Mutating a minibinder against an HTH HARE-type domain

The target is an HTH HARE-type domain-containing protein from a marine sediment metagenome, possibly just one domain of it. Its site spans a helix and a neighbouring stretch of strand and loop. All structures and binding effects here are model predictions, and experiments could disagree.

Target: MPEEIKEQIYEFLKKNKNKDFSIIKLRNELEELGMKSCYQTILKWAAILSAEPNNNIETKDYGSIKIISYVGGD

The starting binder, 83 residues long: HLSGAERRFAATAEKIRRAMAAGDSRSFLEYVREFRDILLANQRSVDFAIREVKKVLEEAPDGFVSPLASLQATALKVKKRQQ

In silico complex, binder last:
Amino acid sequence: MPEEIKEQIYEFLKKNKNKDFSIIKLRNELEELGMKSCYQTILKWAAILSAEPNNNIETKDYGSIKIISYVGGD
Amino acid sequence: HLSGAERRFAATAEKIRRAMAAGDSRSFLEYVREFRDILLANQRSVDFAIREVKKVLEEAPDGFVSPLASLQATALKVKKRQQ
Repeated sequence: MPEEIKEQIYEFLKKNKNKDFSIIKLRNELEELGMKSCYQTILKWAAILSAEPNNNIETKDYGSIKIISYVGGD
Repeated sequence: HLSGAERRFAATAEKIRRAMAAGDSRSFLEYVREFRDILLANQRSVDFAIREVKKVLEEAPDGFVSPLASLQATALKVKKRQQ
């Protein structure tokens, strides 16, 4: 289900605080955990997660989503 | 009541949705550019713009995801510059 992949991306990033992932690297990591998804699906949910308030997800490149991370700490 | 900027964002988001439904890639890209232009020129109601793009992304077929993701990244950058 689409919402399931969204939650799995979020939890993966949260478990790996302050580590930067390209969309391709994120996809590869999730595939190793048993989650196969295409690049566009990962990109879609990364963009959605980055837009949601108070979830600590940040992107780092202006005008595109090239790098995503969960930013931890206060 | 929506502000003038909010009405323009909502109207443009609807054009984007219609272009996606029609499979009209050329119009889609033109409307994404229009949305971006409103965003950069106005830099008001950015939270509304972010929510509109999120809704469009949720419906987007794979072939339409990348320009919308880029638009969202732009909106987030504008928001960060205002903080």

The binder faces the site with helices 3 and 4 and the loop between them. Mutations are always in the binder, and each design is compared with the parent sequence, meaning the best one so far.

K77D changes a helix 4 lysine that rests against target Y62. Against the parent sequence, it wins on predicted binding. The aspartate keeps that contact and hydrogen-bonds to the backbone of target G63, while binder K80 bonds to the backbone of target T59. A short acceptor seems to suit this loop. K77D carries forward.

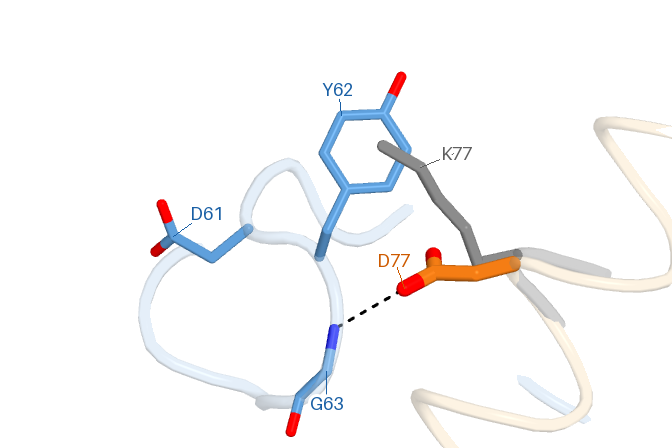
K77D near target D61, Y62 and G63, with the old side chain gray, the new one orange and target residues blue. Only one of the repeated predictions is pictured each time, with dashes for its possible hydrogen bonds; the text goes by what most predictions agree on, which may be fewer bonds.

A73V enlarges a helix 4 alanine tucked against target G63, S64 and I65. We'd expect weaker binding than the parent's. Valine only grazes target T59 and D61, and binder D77 loses both its contacts, suggesting the branched side chain pushes the loop away.

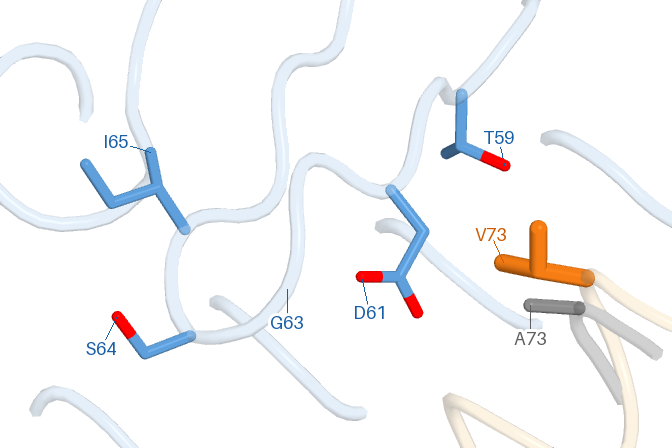
A73V with target T59, D61, G63, S64 and I65.

K54I, S66E and Q72M come together. In helix 3, K54 lies against target I48 and forms a salt bridge with target E52; in helix 4, S66 brushes target L43 and Q72 meets target A51. This variant is predicted to bind better. I54 now covers target I48 and A51, E66 leans on target L43, and M72 reaches target A47 and A51. Extra nonpolar contact may outweigh the lost salt bridge, though no single mutation can be credited. All three are kept.

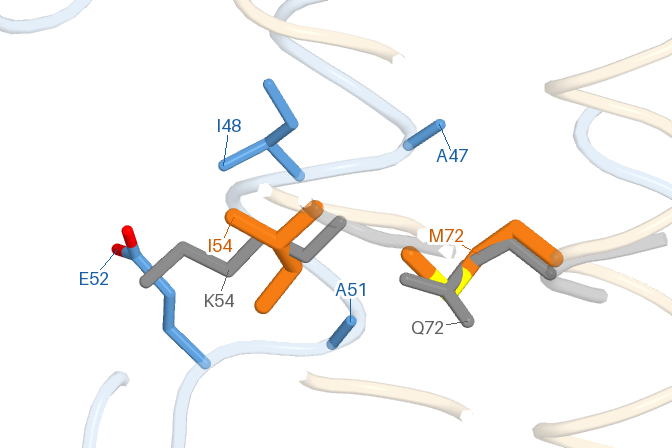
K54I and Q72M with target A47, I48, A51 and E52.

I50K, D77M and K80Q replace residues that skim target A51, rest on target Y62 and skim target T59, respectively. The set leaves predicted binding about where it was. M77 has no lasting contact, but K50 bonds to the backbone of target A51 and Q80 meets target Y62, perhaps compensating. The parent stays.

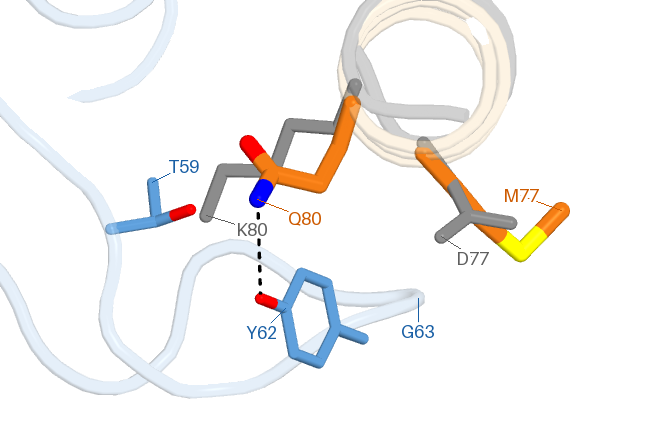
D77M and K80Q with target T59, Y62 and G63.

D47T in helix 3 and P67A in helix 4 alter residues with no consistent target contact. Modelled in complex, the variant is seemingly a stronger binder. Neither new residue engages the target, and binder M72 loses target A47, so contacts don't explain the gain. Removing a proline might steady the helix, but that isn't tested alone. Both mutations join the parent.

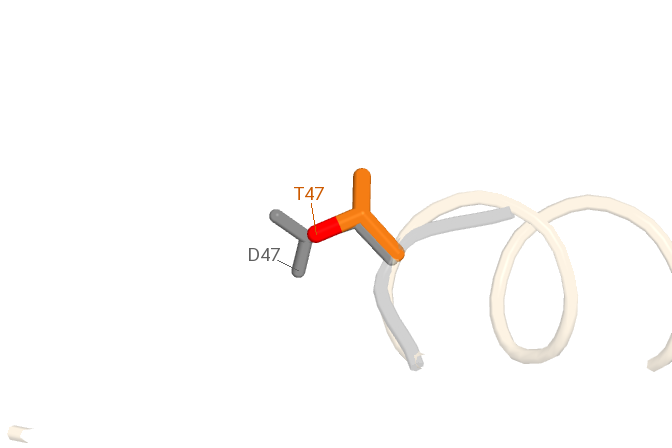
D47T, with no target residue close enough to draw.

A60Y, D62Y and K80Y introduce tyrosines. The backbone of loop residue A60 bonds to target K44, D62 sits against target Q40, and K80 grazes target T59 and D61. Against the parent, this is predicted to lose by a wide margin. The binder shifts, the tyrosines make glancing contact at best, and the bonds from binder positions 57 and 60 to target K44 disappear. The added bulk plausibly unseats the loop.

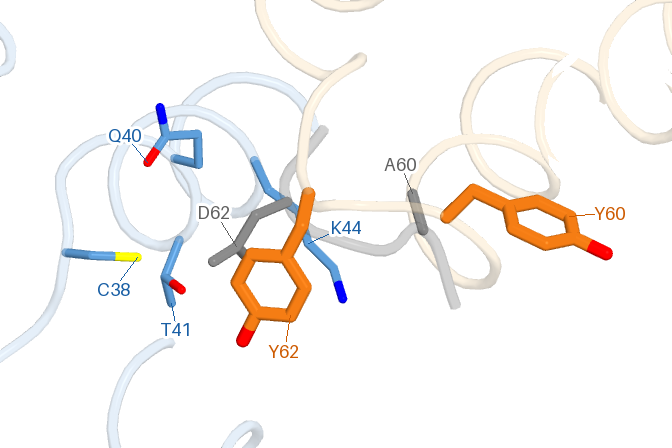
A60Y and D62Y with target C38, Q40, T41 and K44.

D77P replaces the aspartate that touches target Y62 and bonds to target G63. We'd expect binding to be weaker. Proline holds neither contact; it lacks a side-chain acceptor and may also distort helix 4.

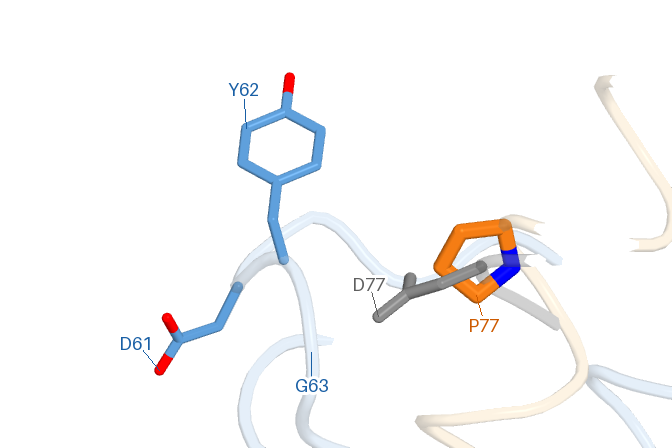
D77P with target D61, Y62 and G63.

A69V and K80A change a helix 4 alanine on target L43 and the lysine near target T59 and D61. The variant is predicted to bind worse. V69 touches target L43, A47 and I65, but A80 touches nothing steadily, and binder E66, L76 and D77 each lose a contact. Valine may prop the helix away, though K80A could also contribute.

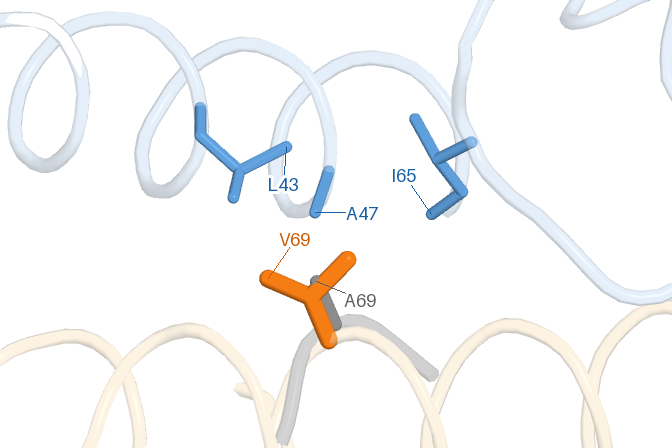
A69V with target L43, A47 and I65.

D77K restores the original lysine where aspartate meets target Y62 and G63. The reversal impairs predicted binding. Lysine finds no stable partner, and although binder K80 bonds to target Y62, that apparently doesn't replace the aspartate's hold.

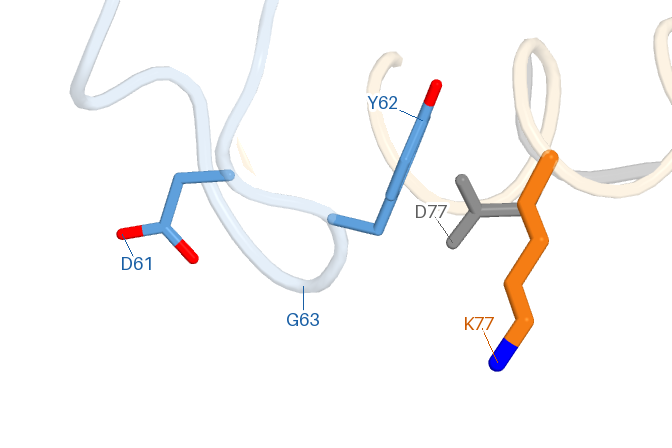
D77K with target D61, Y62 and G63.

L57D, M72I and R81W are combined. L57, in helix 3, lies against target K44 and I48, with its backbone bonded to that lysine; M72 meets target A51, and R81 brushes target Y62. As modelled, this is a much weaker binder. No reliable pose emerges. Putting a charge on a nonpolar patch is a plausible cause, but the mutations aren't separated.

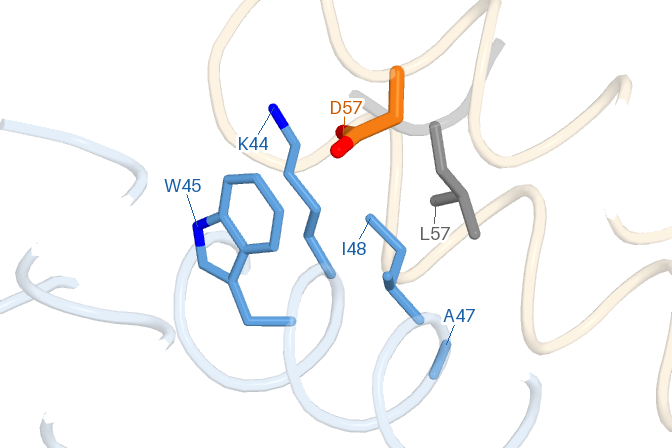
L57D laid onto the parent's pose, with target K44, W45, A47 and I48.

V65Q and D77I affect a helix 4 valine nestled among target Q40, L43 and K44, and the aspartate at target Y62 and G63. The pair loses heavily on computed binding. Q65 keeps only target Q40, I77 keeps only target Y62, and binder L57 lets go of target K44. Both ends of the interface appear to loosen.

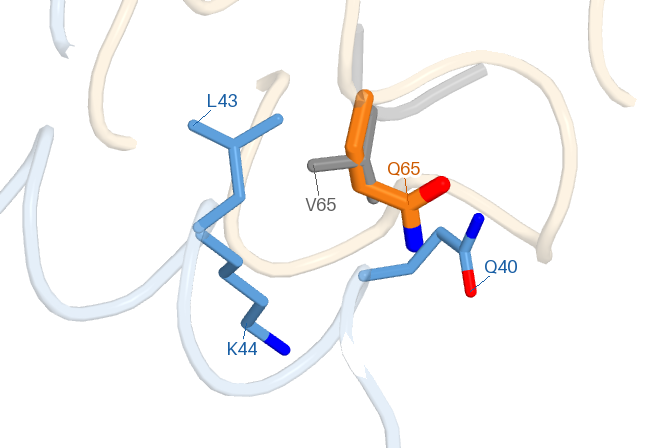
V65Q with target Q40, L43 and K44.

A73S and D77E both face the target loop, where the alanine touches G63, S64 and I65 and the aspartate touches Y62 and G63. Expected binding is weaker than the parent's. Serine loses target G63, and glutamate makes no sustained contact. Since the charge is preserved, side-chain length may matter at 77, though serine could share the blame.

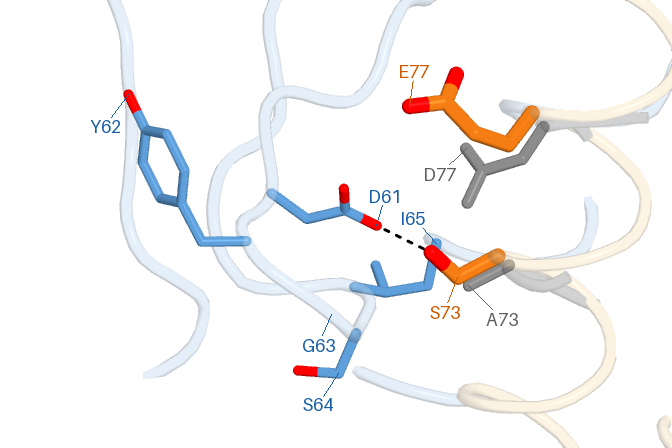
A73S and D77E with target D61, Y62, G63, S64 and I65.

L57E and E58Q change the leucine on target K44 and I48 and its neighbour on target W45. The variant is expected to bind far worse. The model finds no dependable placement. As with L57D, an acid replacing this nonpolar contact is the suspect, again with another mutation present.

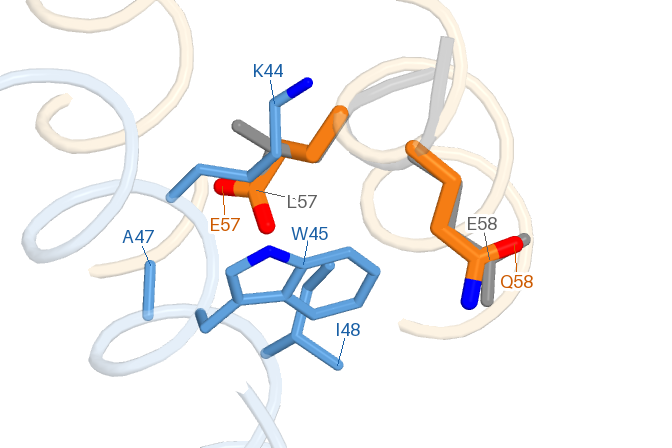
L57E and E58Q laid onto the parent's pose, with target K44, W45, A47 and I48.

M72L and D77K swap the methionine on target A51 and the aspartate at target Y62 and G63. Together they reduce predicted binding. L72 covers target A47 and A51, while K77 touches target Y62 without the backbone bond. D77K alone is already unfavorable, so leucine need not be at fault.

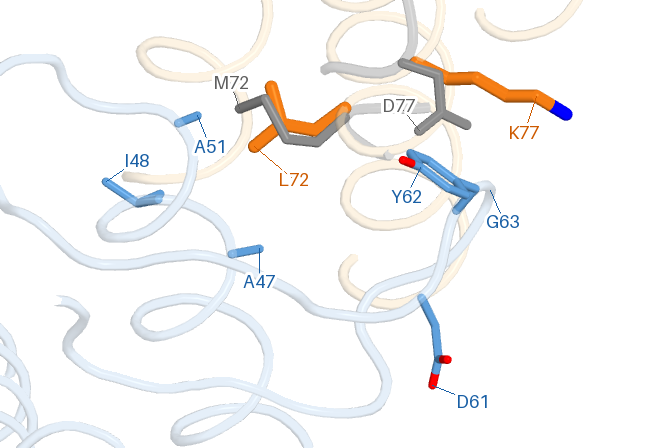
M72L and D77K with target A47, I48, A51, D61, Y62 and G63.

E66S and L76Y replace helix 4 residues lying on target L43 and on target S50 and A51, respectively. The modelled variant looks like a far weaker binder. Serine hardly reaches target L43, and tyrosine loses target A51. The ring may be too large here, although either change could contribute.

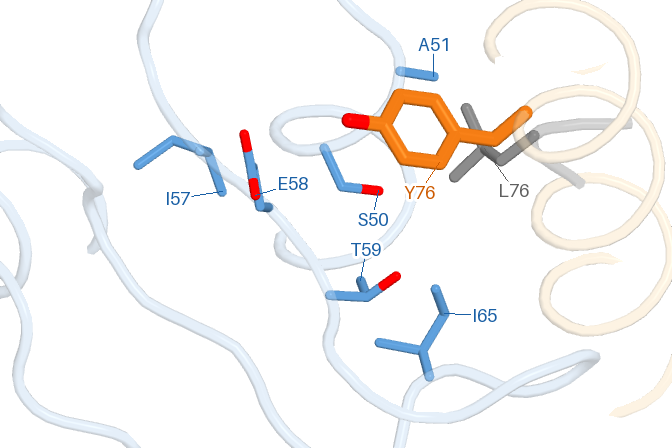
L76Y with target S50, A51, I57, E58, T59 and I65.

S27A alters a helix 2 residue with no regular target contact, and D62N the aspartate against target Q40. Against the parent, this roughly ties on predicted binding. A27 remains uninvolved and N62 keeps target Q40, so the charge seems dispensable. Neither is adopted.

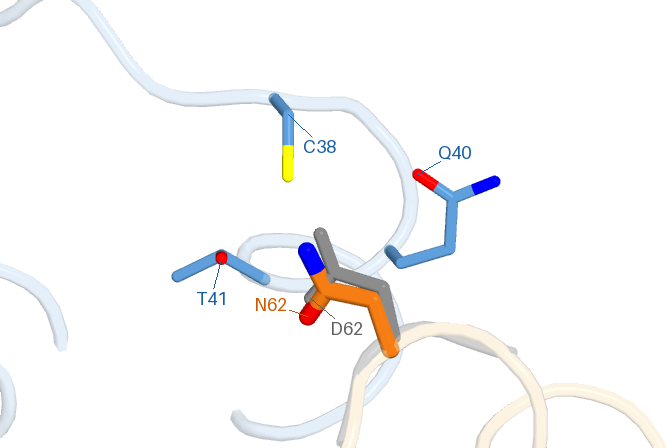
D62N with target C38, Q40 and T41.

E58S, E59K and D77T change residues that rest on target W45, skim target K44, and hold target Y62 and G63, respectively. We'd expect binding on par with the parent's. T77 only brushes the loop, and K59 still skims target K44. S58 keeps target W45 and takes over from binder L57 in bonding to target K44 through its backbone. The contacts don't clearly explain the tie, and the parent stays.

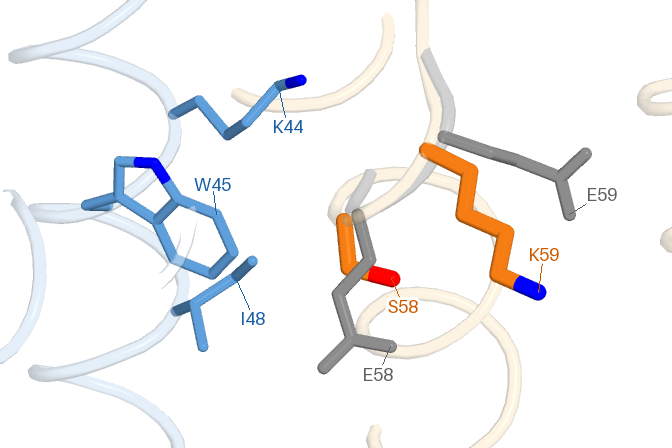
E58S and E59K with target K44, W45 and I48.

V65K, E66Q and L76E replace the valine among target Q40, L43 and K44, the glutamate on target L43, and the leucine on target S50 and A51. This variant is predicted to bind much worse. No credible complex forms in the model. Two nonpolar contacts become charged, one beside target K44's like charge, which could explain it.

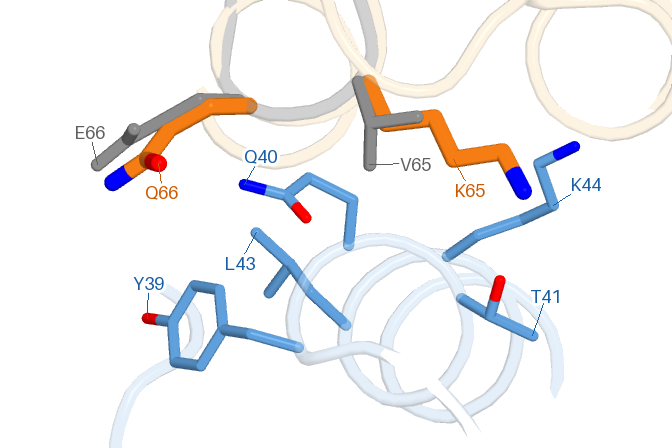
V65K and E66Q laid onto the parent's pose, with target Y39, Q40, T41, L43 and K44.

L57I substitutes an isomer for the leucine that lies on target K44 and I48 and bonds to that lysine. It sharply impairs predicted binding. Isoleucine touches both residues, but the backbone bond is gone, and binder E66 leaves target L43. Shape apparently matters here as well as hydrophobicity.

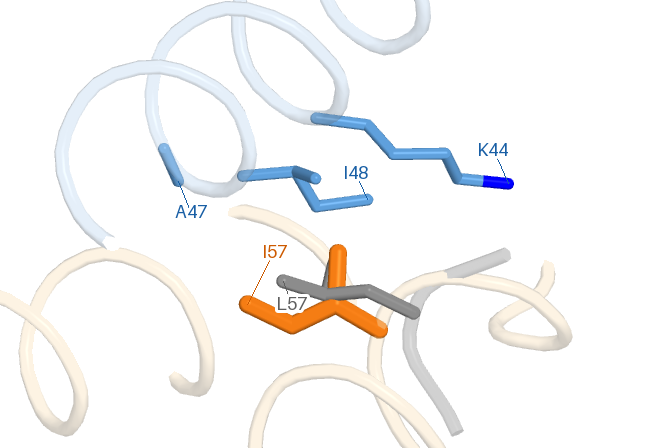
L57I with target K44, A47 and I48.

The best design overall carries D47T, K54I, S66E, P67A, Q72M and K77D. It is predicted to bind far better than the start, with a confidently modelled interface.

Final sequence: HLSGAERRFAATAEKIRRAMAAGDSRSFLEYVREFRDILLANQRSVTFAIREVIKVLEEAPDGFVEALASLMATALDVKKRQQ

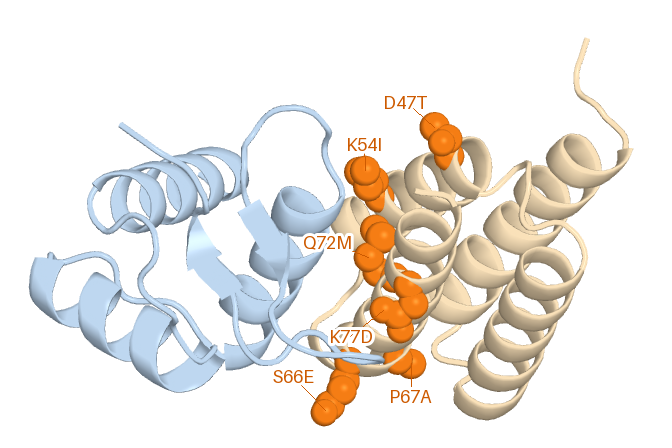
The final complex, target pale blue and binder pale orange, with side chains that differ from the start as orange spheres.

The predictions favor nonpolar coverage of the target helix at L43, I48 and A51, supplied by binder I54, L57, V65, A69, M72 and L76, with E66 alongside. Leucine at 57 has direct support, while most others are judged in combinations. Backbone bonds from binder 57 and 60 to target K44 accompany that fit. At the target loop, the predictions favor a small alanine at binder 73 and an aspartate at 77 bonding to target G63, although methionine or threonine at 77 can tie alongside other changes. Binder 62 accepts aspartate or asparagine. The predictions disfavor valine at 73, isoleucine at 57, and lysine or proline at 77, and, less directly, charges at 57, 65 or 76 and extra bulk at 60, 62, 69 or 76.